Q: The target is haloacetate dehalogenase H-1 from Pseudomonadota, possibly a single domain of it: MNTISGQGADPVLPATAVQPFPAGFRTQNIPVKGVALYVRTGGEGPAVVLLHGYGETGDMWAPLAAELARDHTVIAPDLRGMGLTSRPEGNYDKKTQGHDIAGMLDALQIDRADLVTHDIGKMVGYAFAVQYPERVTRFVIMDAPLPGIGP

The starting minibinder is: QKYYEKRKEELKKERKKIVKDLGEENAHKVIIIPPEGMKPILDKIPDERFIEIARKFYRDMVKEYLKELNQ

A: Every structure and binding outcome here is a prediction from modeled complexes, with nothing measured.

Q: The first variant makes the binder swaps p.Ile32Leu, p.Ile53Leu, p.Met61Phe and p.Leu66Glu. Strand residue Ile32 touches target Ile141. In the third helix, Ile53 meets target Glu67 and Leu68, Met61 meets target His118, and Leu66 has no steady partner. Is predicted binding gained or reduced?

A: Gained, so this becomes the working design. Leu32 keeps its contact, Leu53 retains only target Glu67, and Glu66 reaches target Leu146. Phe61 spans target Met60 and His118, plausibly burying more surface, though no swap is isolated.

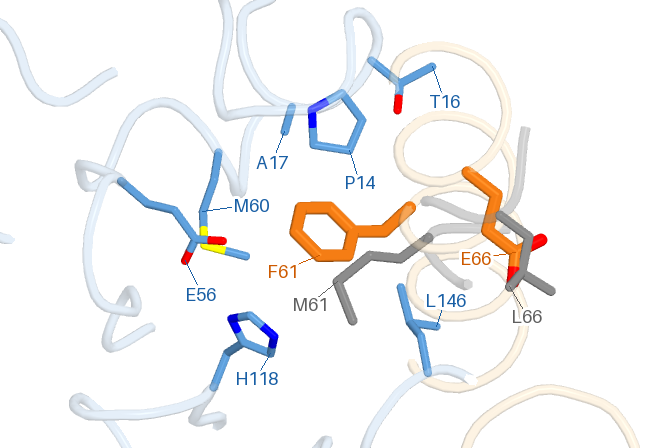
Around p.Met61Phe and p.Leu66Glu, old side chains are gray, new ones orange, and target residues, including Met60, His118 and Leu146, blue. The close-ups each come from a single predicted structure, whose polar contacts are dashed; the text follows the consensus of the predictions, so the two can differ.

Q: Next come p.Leu32Ile, beside target Ile141, and p.Tyr58His, where the tyrosine rests on target His118 and Met142. Is the prediction better, worse or a tie?

A: A tie, so neither is kept. Ile32 still meets target Ile141. His58 touches target Met142 and hydrogen-bonds to the Asp143 backbone, perhaps offsetting the lost His118 contact.

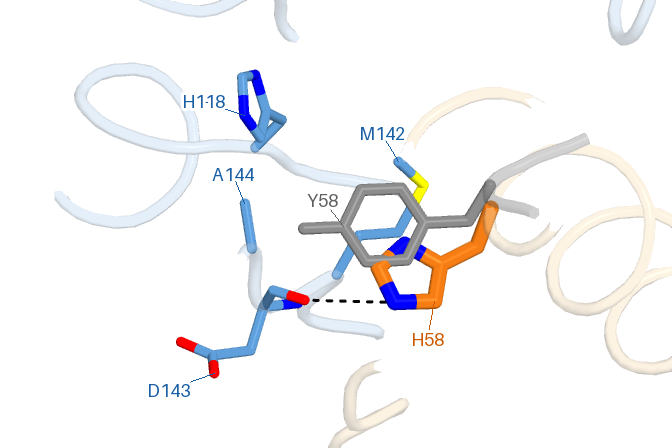
The p.Tyr58His site, with target His118, Met142 and Asp143.

Q: Suppose p.Leu32Ile comes with p.Leu42Val, at a loop position lacking steady target contact. Would predicted binding stay the same?

A: No, it would increase, and both are carried forward. Their own contacts are unchanged, but binder Asp47 gains a salt bridge to target Arg138, so the benefit may be indirect.

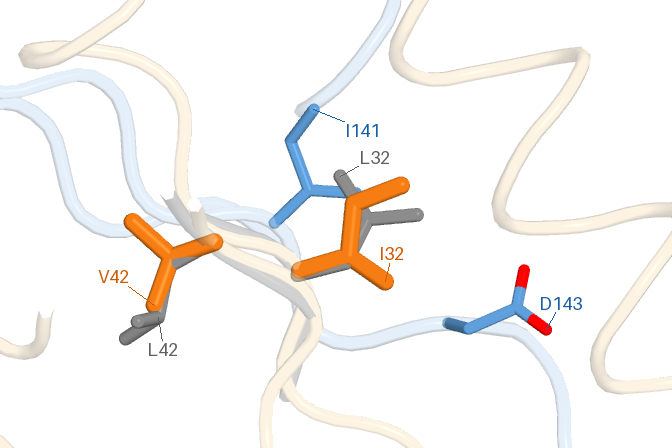
The swaps p.Leu32Ile and p.Leu42Val, with target Ile141 and Asp143.

Q: Take p.Asn26Met, p.Glu36Met, p.Phe57Met and p.Phe61Ser. Asn26 grazes target Pro133 and Glu36 is free. Phe57 covers target Met60, Trp61, Pro63, Leu64 and Met142, while Phe61 covers target Glu56, Met60 and His118. Does modeled binding rise or fall?

A: It falls sharply. Met26 grazes target Val136, Met36 stays free, Met57 loses target Pro63, and Ser61 loses its partners. Binder Lys29 also drops its hydrogen bonds to the target's Pro133 and Val136 backbone. Removing both rings probably leaves nonpolar surface poorly covered.

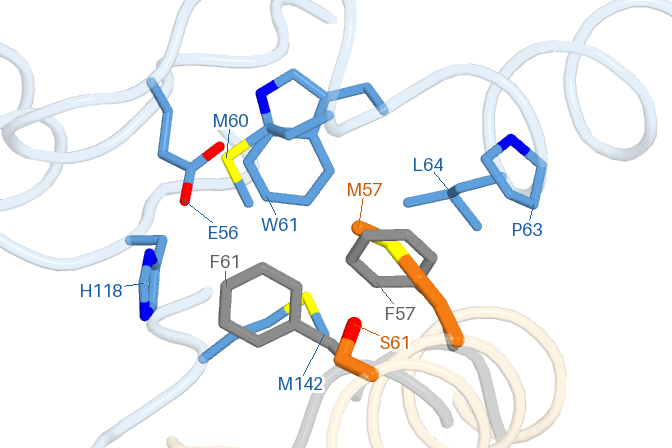
The swaps p.Phe57Met and p.Phe61Ser, with target Met60, Trp61, Pro63 and His118.

Q: How do the predictions rate p.Ile31Leu with p.Asp47Val? Ile31 lies against target Arg138 and Val140, its backbone pairing with target Phe139 and Ile141. Loop residue Asp47 bridges to target Arg138.

A: Far worse. Leu31 keeps those contacts, but Val47 loses the bridge. The missing charge may matter, as may leucine's weaker preference for strands.

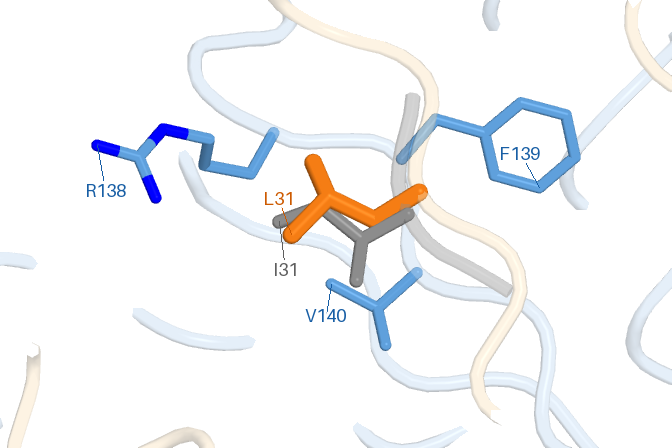
The p.Ile31Leu site, with target Arg138, Phe139 and Val140.

Q: Phe50 nestles among target Val48, Leu68, Asp114, Arg138 and Val140, while Leu69 has no steady partner. Would p.Phe50Lys with p.Leu69Ile leave predicted binding intact?

A: No, it would drop steeply. Lys50 hydrogen-bonds to target His72 and bridges to Asp114, and Ile69 reaches target Pro147. Those polar links probably cannot replace a ring filling a largely greasy pocket.

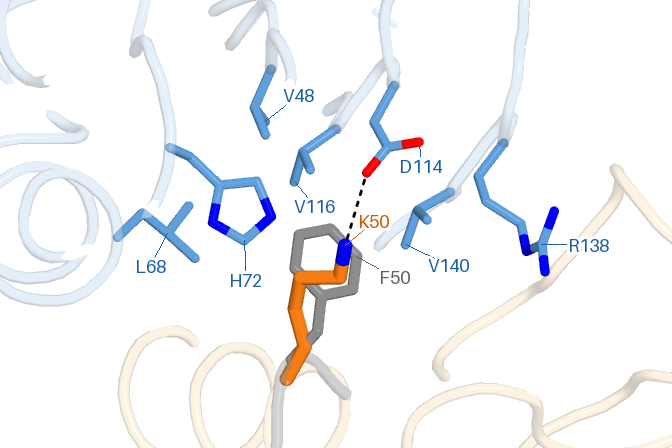
The p.Phe50Lys site, with target Val48, Leu68, His72 and Asp114.

Q: Consider p.Pro46Ile, where the loop proline brushes target Arg138, and p.Phe57Val, on the patch around target Trp61. Is expected binding gained or reduced?

A: Greatly reduced. Ile46 has no steady contact, Val57 reaches only target Leu64, and binder Asp47 loses its bridge. Valine looks too small, and losing proline may loosen the loop.

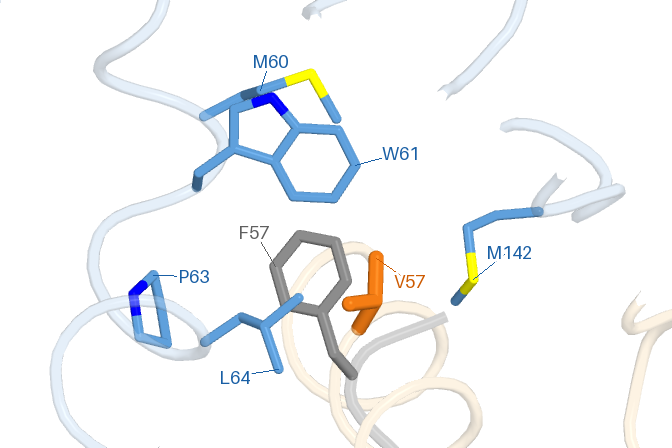
The p.Phe57Val site, with target Trp61, Leu64 and Met142.

Q: Now p.Tyr4Arg alters a first-helix residue without steady contact, and p.Asp47Gln alters the partner of target Arg138. Better, worse or tied in the model?

A: Much worse. Neither new residue engages the target. Binder Glu48 takes over the bridge to target Arg138, apparently without compensating.

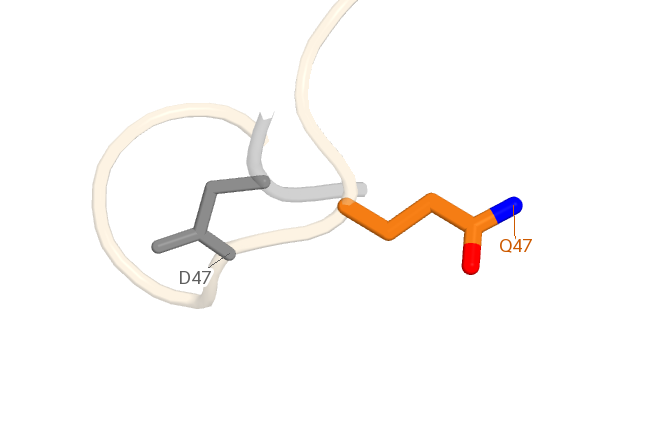
The p.Asp47Gln site, with the old binder overlaid on the new pose and no target residue near enough to draw.

Q: If p.Asp47Gln comes instead with p.Gln71Trp, at the binder's tip grazing target Val12, would predicted binding hold?

A: No, it would decrease greatly. Neither has a steady partner, and binder Glu48 again substitutes. The recurring loss points toward Asp47, although it never changes alone.

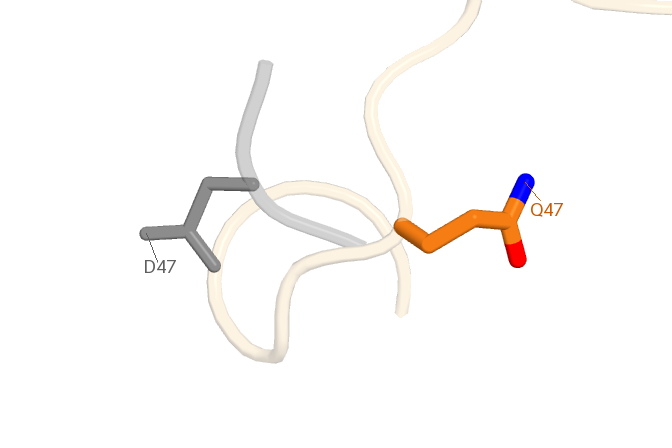
The p.Asp47Gln site in this variant's pose, with the old binder superimposed and no target residue within drawing range.

Q: What about p.Tyr4Arg, p.Glu14Gln, p.Phe61Arg and p.Glu66Phe? Tyr4 is free, Glu14 bridges to target Lys122 near Asp143, Phe61 covers target Glu56, Met60 and His118, and Glu66 skims target Ile149. A predicted gain or loss?

A: A large loss. Arg4 and Phe66 find no partner, and Gln14 only hydrogen-bonds to target Lys122. Arg61 bridges to target Glu56 and keeps Met60 but leaves His118. Weaker charge pairing at 14 and the missing ring at 61 could both contribute.

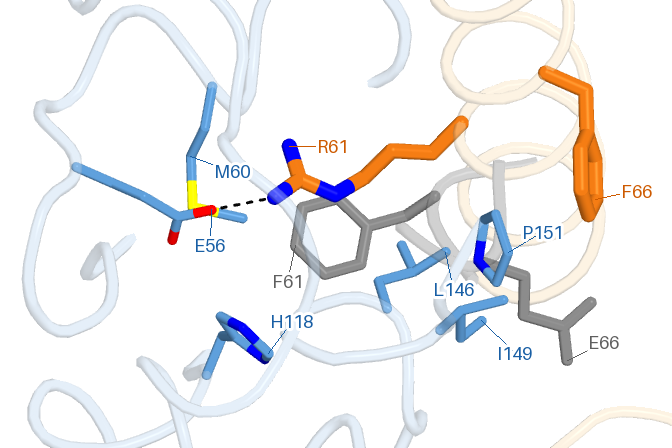
The swaps p.Phe61Arg and p.Glu66Phe, with target Glu56, Met60, His118 and Ile149.

Q: In the third helix, Ala54 just reaches target Leu64 and Met142, and Tyr65 has no steady contact. Which label do the predictions give p.Ala54Glu with p.Tyr65Arg?

A: A tie, so the working design stands. Glu54 packs against target Leu64, Val116 and Met142, and Arg65 bridges to target Glu56. The cost of putting a charge among nonpolar groups may cancel those additions.

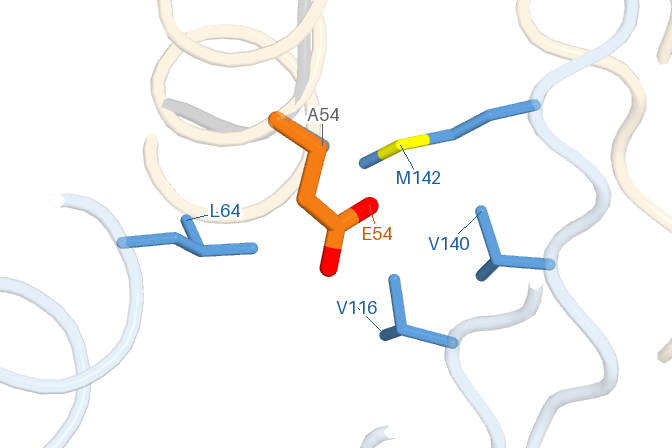
The p.Ala54Glu site, with target Leu64, Val116 and Met142.

Q: Pair p.Ile31Leu, beside target Arg138 and Val140, with p.Tyr58Phe. Tyr58 now touches target Met142 and Asp143, hydrogen-bonding to the latter's backbone. Would modeled binding be unchanged?

A: No, it would fall a long way. Leu31 keeps its contacts, while Phe58 adds target Ala144 but lacks the hydroxyl for that bond. The first variant improved despite losing this bond, so suspicion also falls on Leu31, now in two large losses.

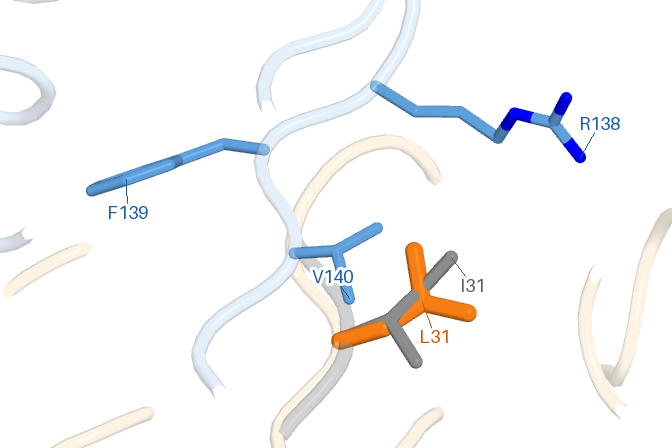
The p.Ile31Leu swap beside target Arg138, Phe139 and Val140.

Q: Combine p.Asp47Gln, at the bridge to target Arg138, with p.Leu53Val, where leucine leans on target Glu67. Does predicted binding go up or down?

A: Down, though less than with the earlier Asp47 swaps. Gln47 makes no steady contact, but Val53 touches target Leu64, Glu67 and Leu68, which may soften the loss.

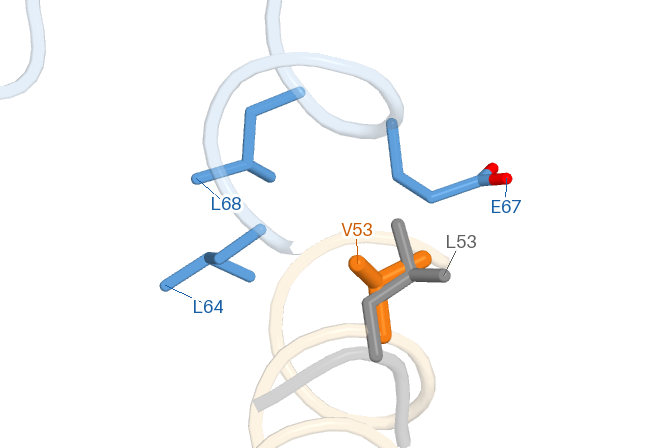
The p.Leu53Val site, with target Leu64, Glu67 and Leu68.

Q: How would the model tag p.Gln1Asn, at the free terminus, with p.Pro35Ser, where the proline just beyond the strand touches target Pro145?

A: Better, and both join the working design. Asn1 stays free, while Ser35 touches target Ala144 and forms a backbone hydrogen bond with target Asp143. Unlike proline, serine has a backbone NH to donate, so it plausibly extends the strand pairing.

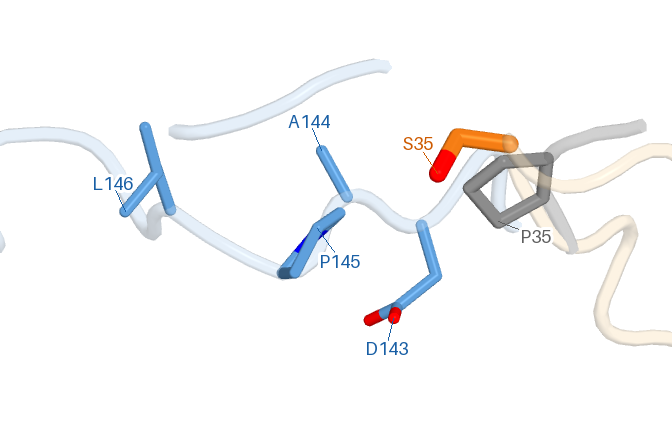
The p.Pro35Ser site, with target Asp143, Ala144 and Pro145.

Q: First-helix Leu22 sits on target Ala129 and Val130, and Ile32 on target Ile141. Would predicted binding stay level with p.Leu22His and p.Ile32Phe?

A: No, it would decline markedly. His22 loses target Val130, while Phe32 retains target Ile141. Polar histidine may suit that nonpolar spot poorly, and the phenyl ring may crowd the strand.

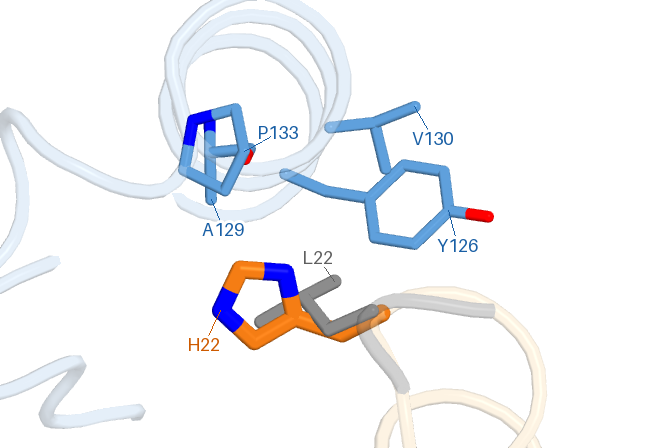
The p.Leu22His site, with target Ala129 and Val130.

Q: With p.Ile32Arg at target Ile141 and p.Phe61Ser at target Met60 and His118, is computed binding gained or reduced?

A: Heavily reduced. Arg32 trades its packing for a bridge to target Asp143, and Ser61 again has no partner. One charge pair seemingly cannot repay two lost nonpolar anchors.

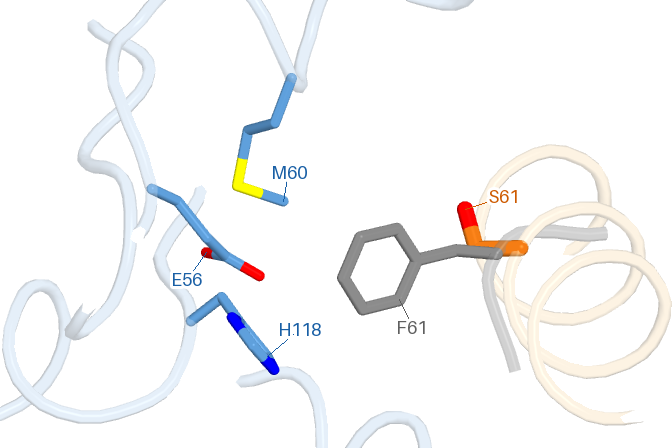
The p.Phe61Ser site, with target Glu56, Met60 and His118.

Q: Pro46 now rests on target Arg138, and Arg49 bridges to target Asp71 while lying near Arg70. Are p.Pro46Leu and p.Arg49Met predicted to be better, worse or tied?

A: Far worse. The model cannot place this binder reliably, so its new contacts are unknown. A looser loop and a missing charge pair are possible causes.

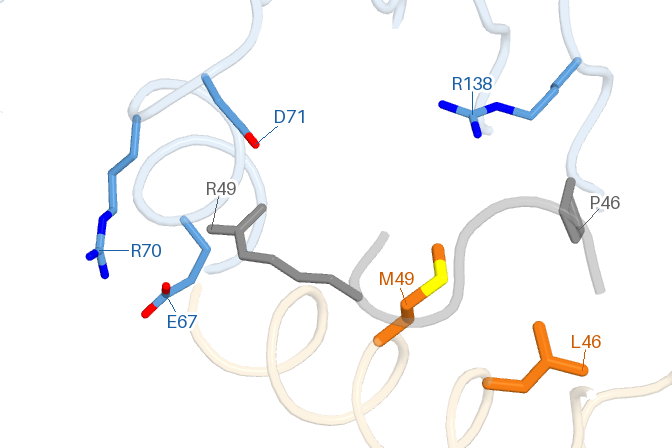
The swaps p.Arg49Met and p.Pro46Leu, overlaid on the earlier pose beside target Arg70, Asp71 and Arg138.

Q: Would expected binding hold with p.Leu11Lys, p.Asn26Phe, p.Arg49His and p.Phe57Asp? Leu11 touches target Asp143, Asn26 grazes target Pro133, Arg49 pairs with target Asp71, and Phe57 covers the target's Trp61 patch.

A: No, it would plunge, with no trustworthy placement to inspect. A small charged aspartate facing that hydrophobic patch is a likely contributor, though the swaps cannot be separated.

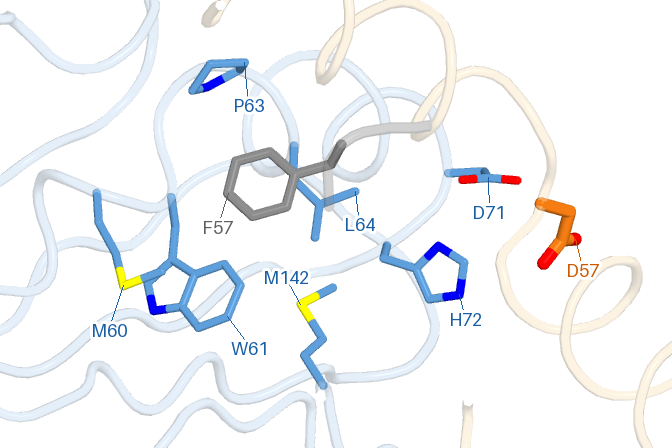
The p.Phe57Asp swap, overlaid on the earlier pose beside target Met60, Trp61, Leu64 and Met142.

Q: Asn26 skims target Pro133, and strand residue Val30 skims target Phe139 and Ile141. Do p.Asn26Val and p.Val30Gln raise or lower predicted binding?

A: They lower it greatly. Val26 meets target Ala129, and Gln30 lightly touches target Tyr126, Phe139 and Ile141. Binder Ile18 and Asp21 lose packing on target Phe139 and Tyr126 respectively, suggesting a disturbed first helix.

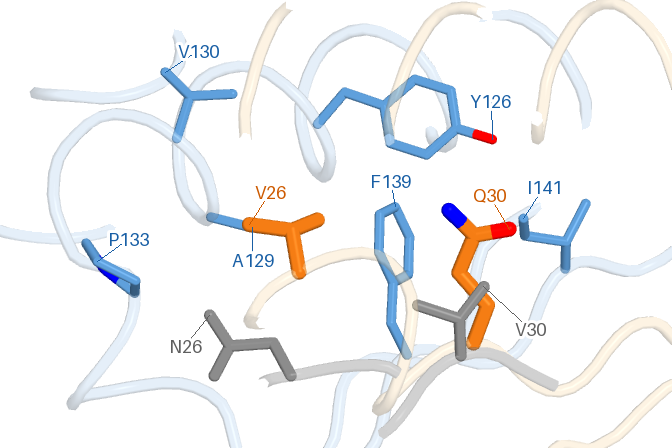
The swaps p.Val30Gln and p.Asn26Val, with target Tyr126, Ala129, Phe139 and Ile141.

Q: Which design comes out best overall?

A: The one carrying p.Gln1Asn, p.Pro35Ser, p.Leu42Val, p.Ile53Leu, p.Met61Phe and p.Leu66Glu. It has a confidently modeled interface and is predicted to bind far better than the start: NKYYEKRKEELKKERKKIVKDLGEENAHKVIIIPSEGMKPIVDKIPDERFIELARKFYRDFVKEYEKELNQ

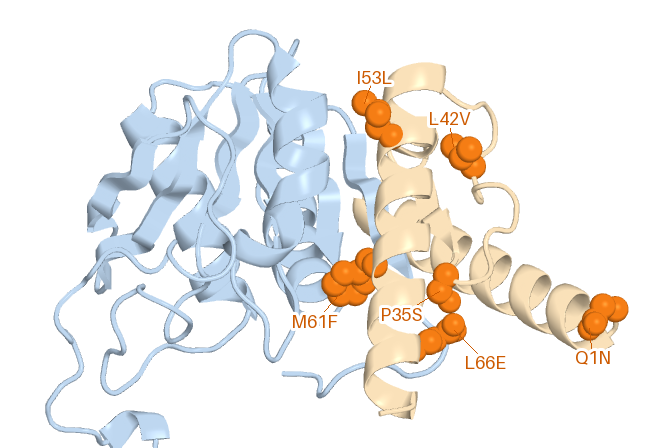
The final complex, with the target pale blue, the binder pale orange and the changed side chains as orange spheres.

Q: What does this target want from a binder?

A: The predictions favor a strand paired with target Phe139, Ile141 and Asp143, built from binder Ile31, Ile32 and Ile33 and extended by Ser35. They favor phenylalanines at binder positions 50, 57 and 61, covering the target's Val48 and Leu68 pocket, its Trp61 patch, and its Met60 and His118. Binder Leu22 supplies nonpolar packing, and Tyr58 a hydrogen bond that histidine can also make.

Around these, the favored design pairs binder Glu14, Asp47 and Arg49 with target Lys122, Arg138 and Asp71, respectively, and retains Pro46. The predictions discourage shrinking the phenylalanines, trading nonpolar packing for salt bridges, neutralizing Asp47 and placing leucine at 31. Because the swaps come in groups, each single-position preference remains an inference.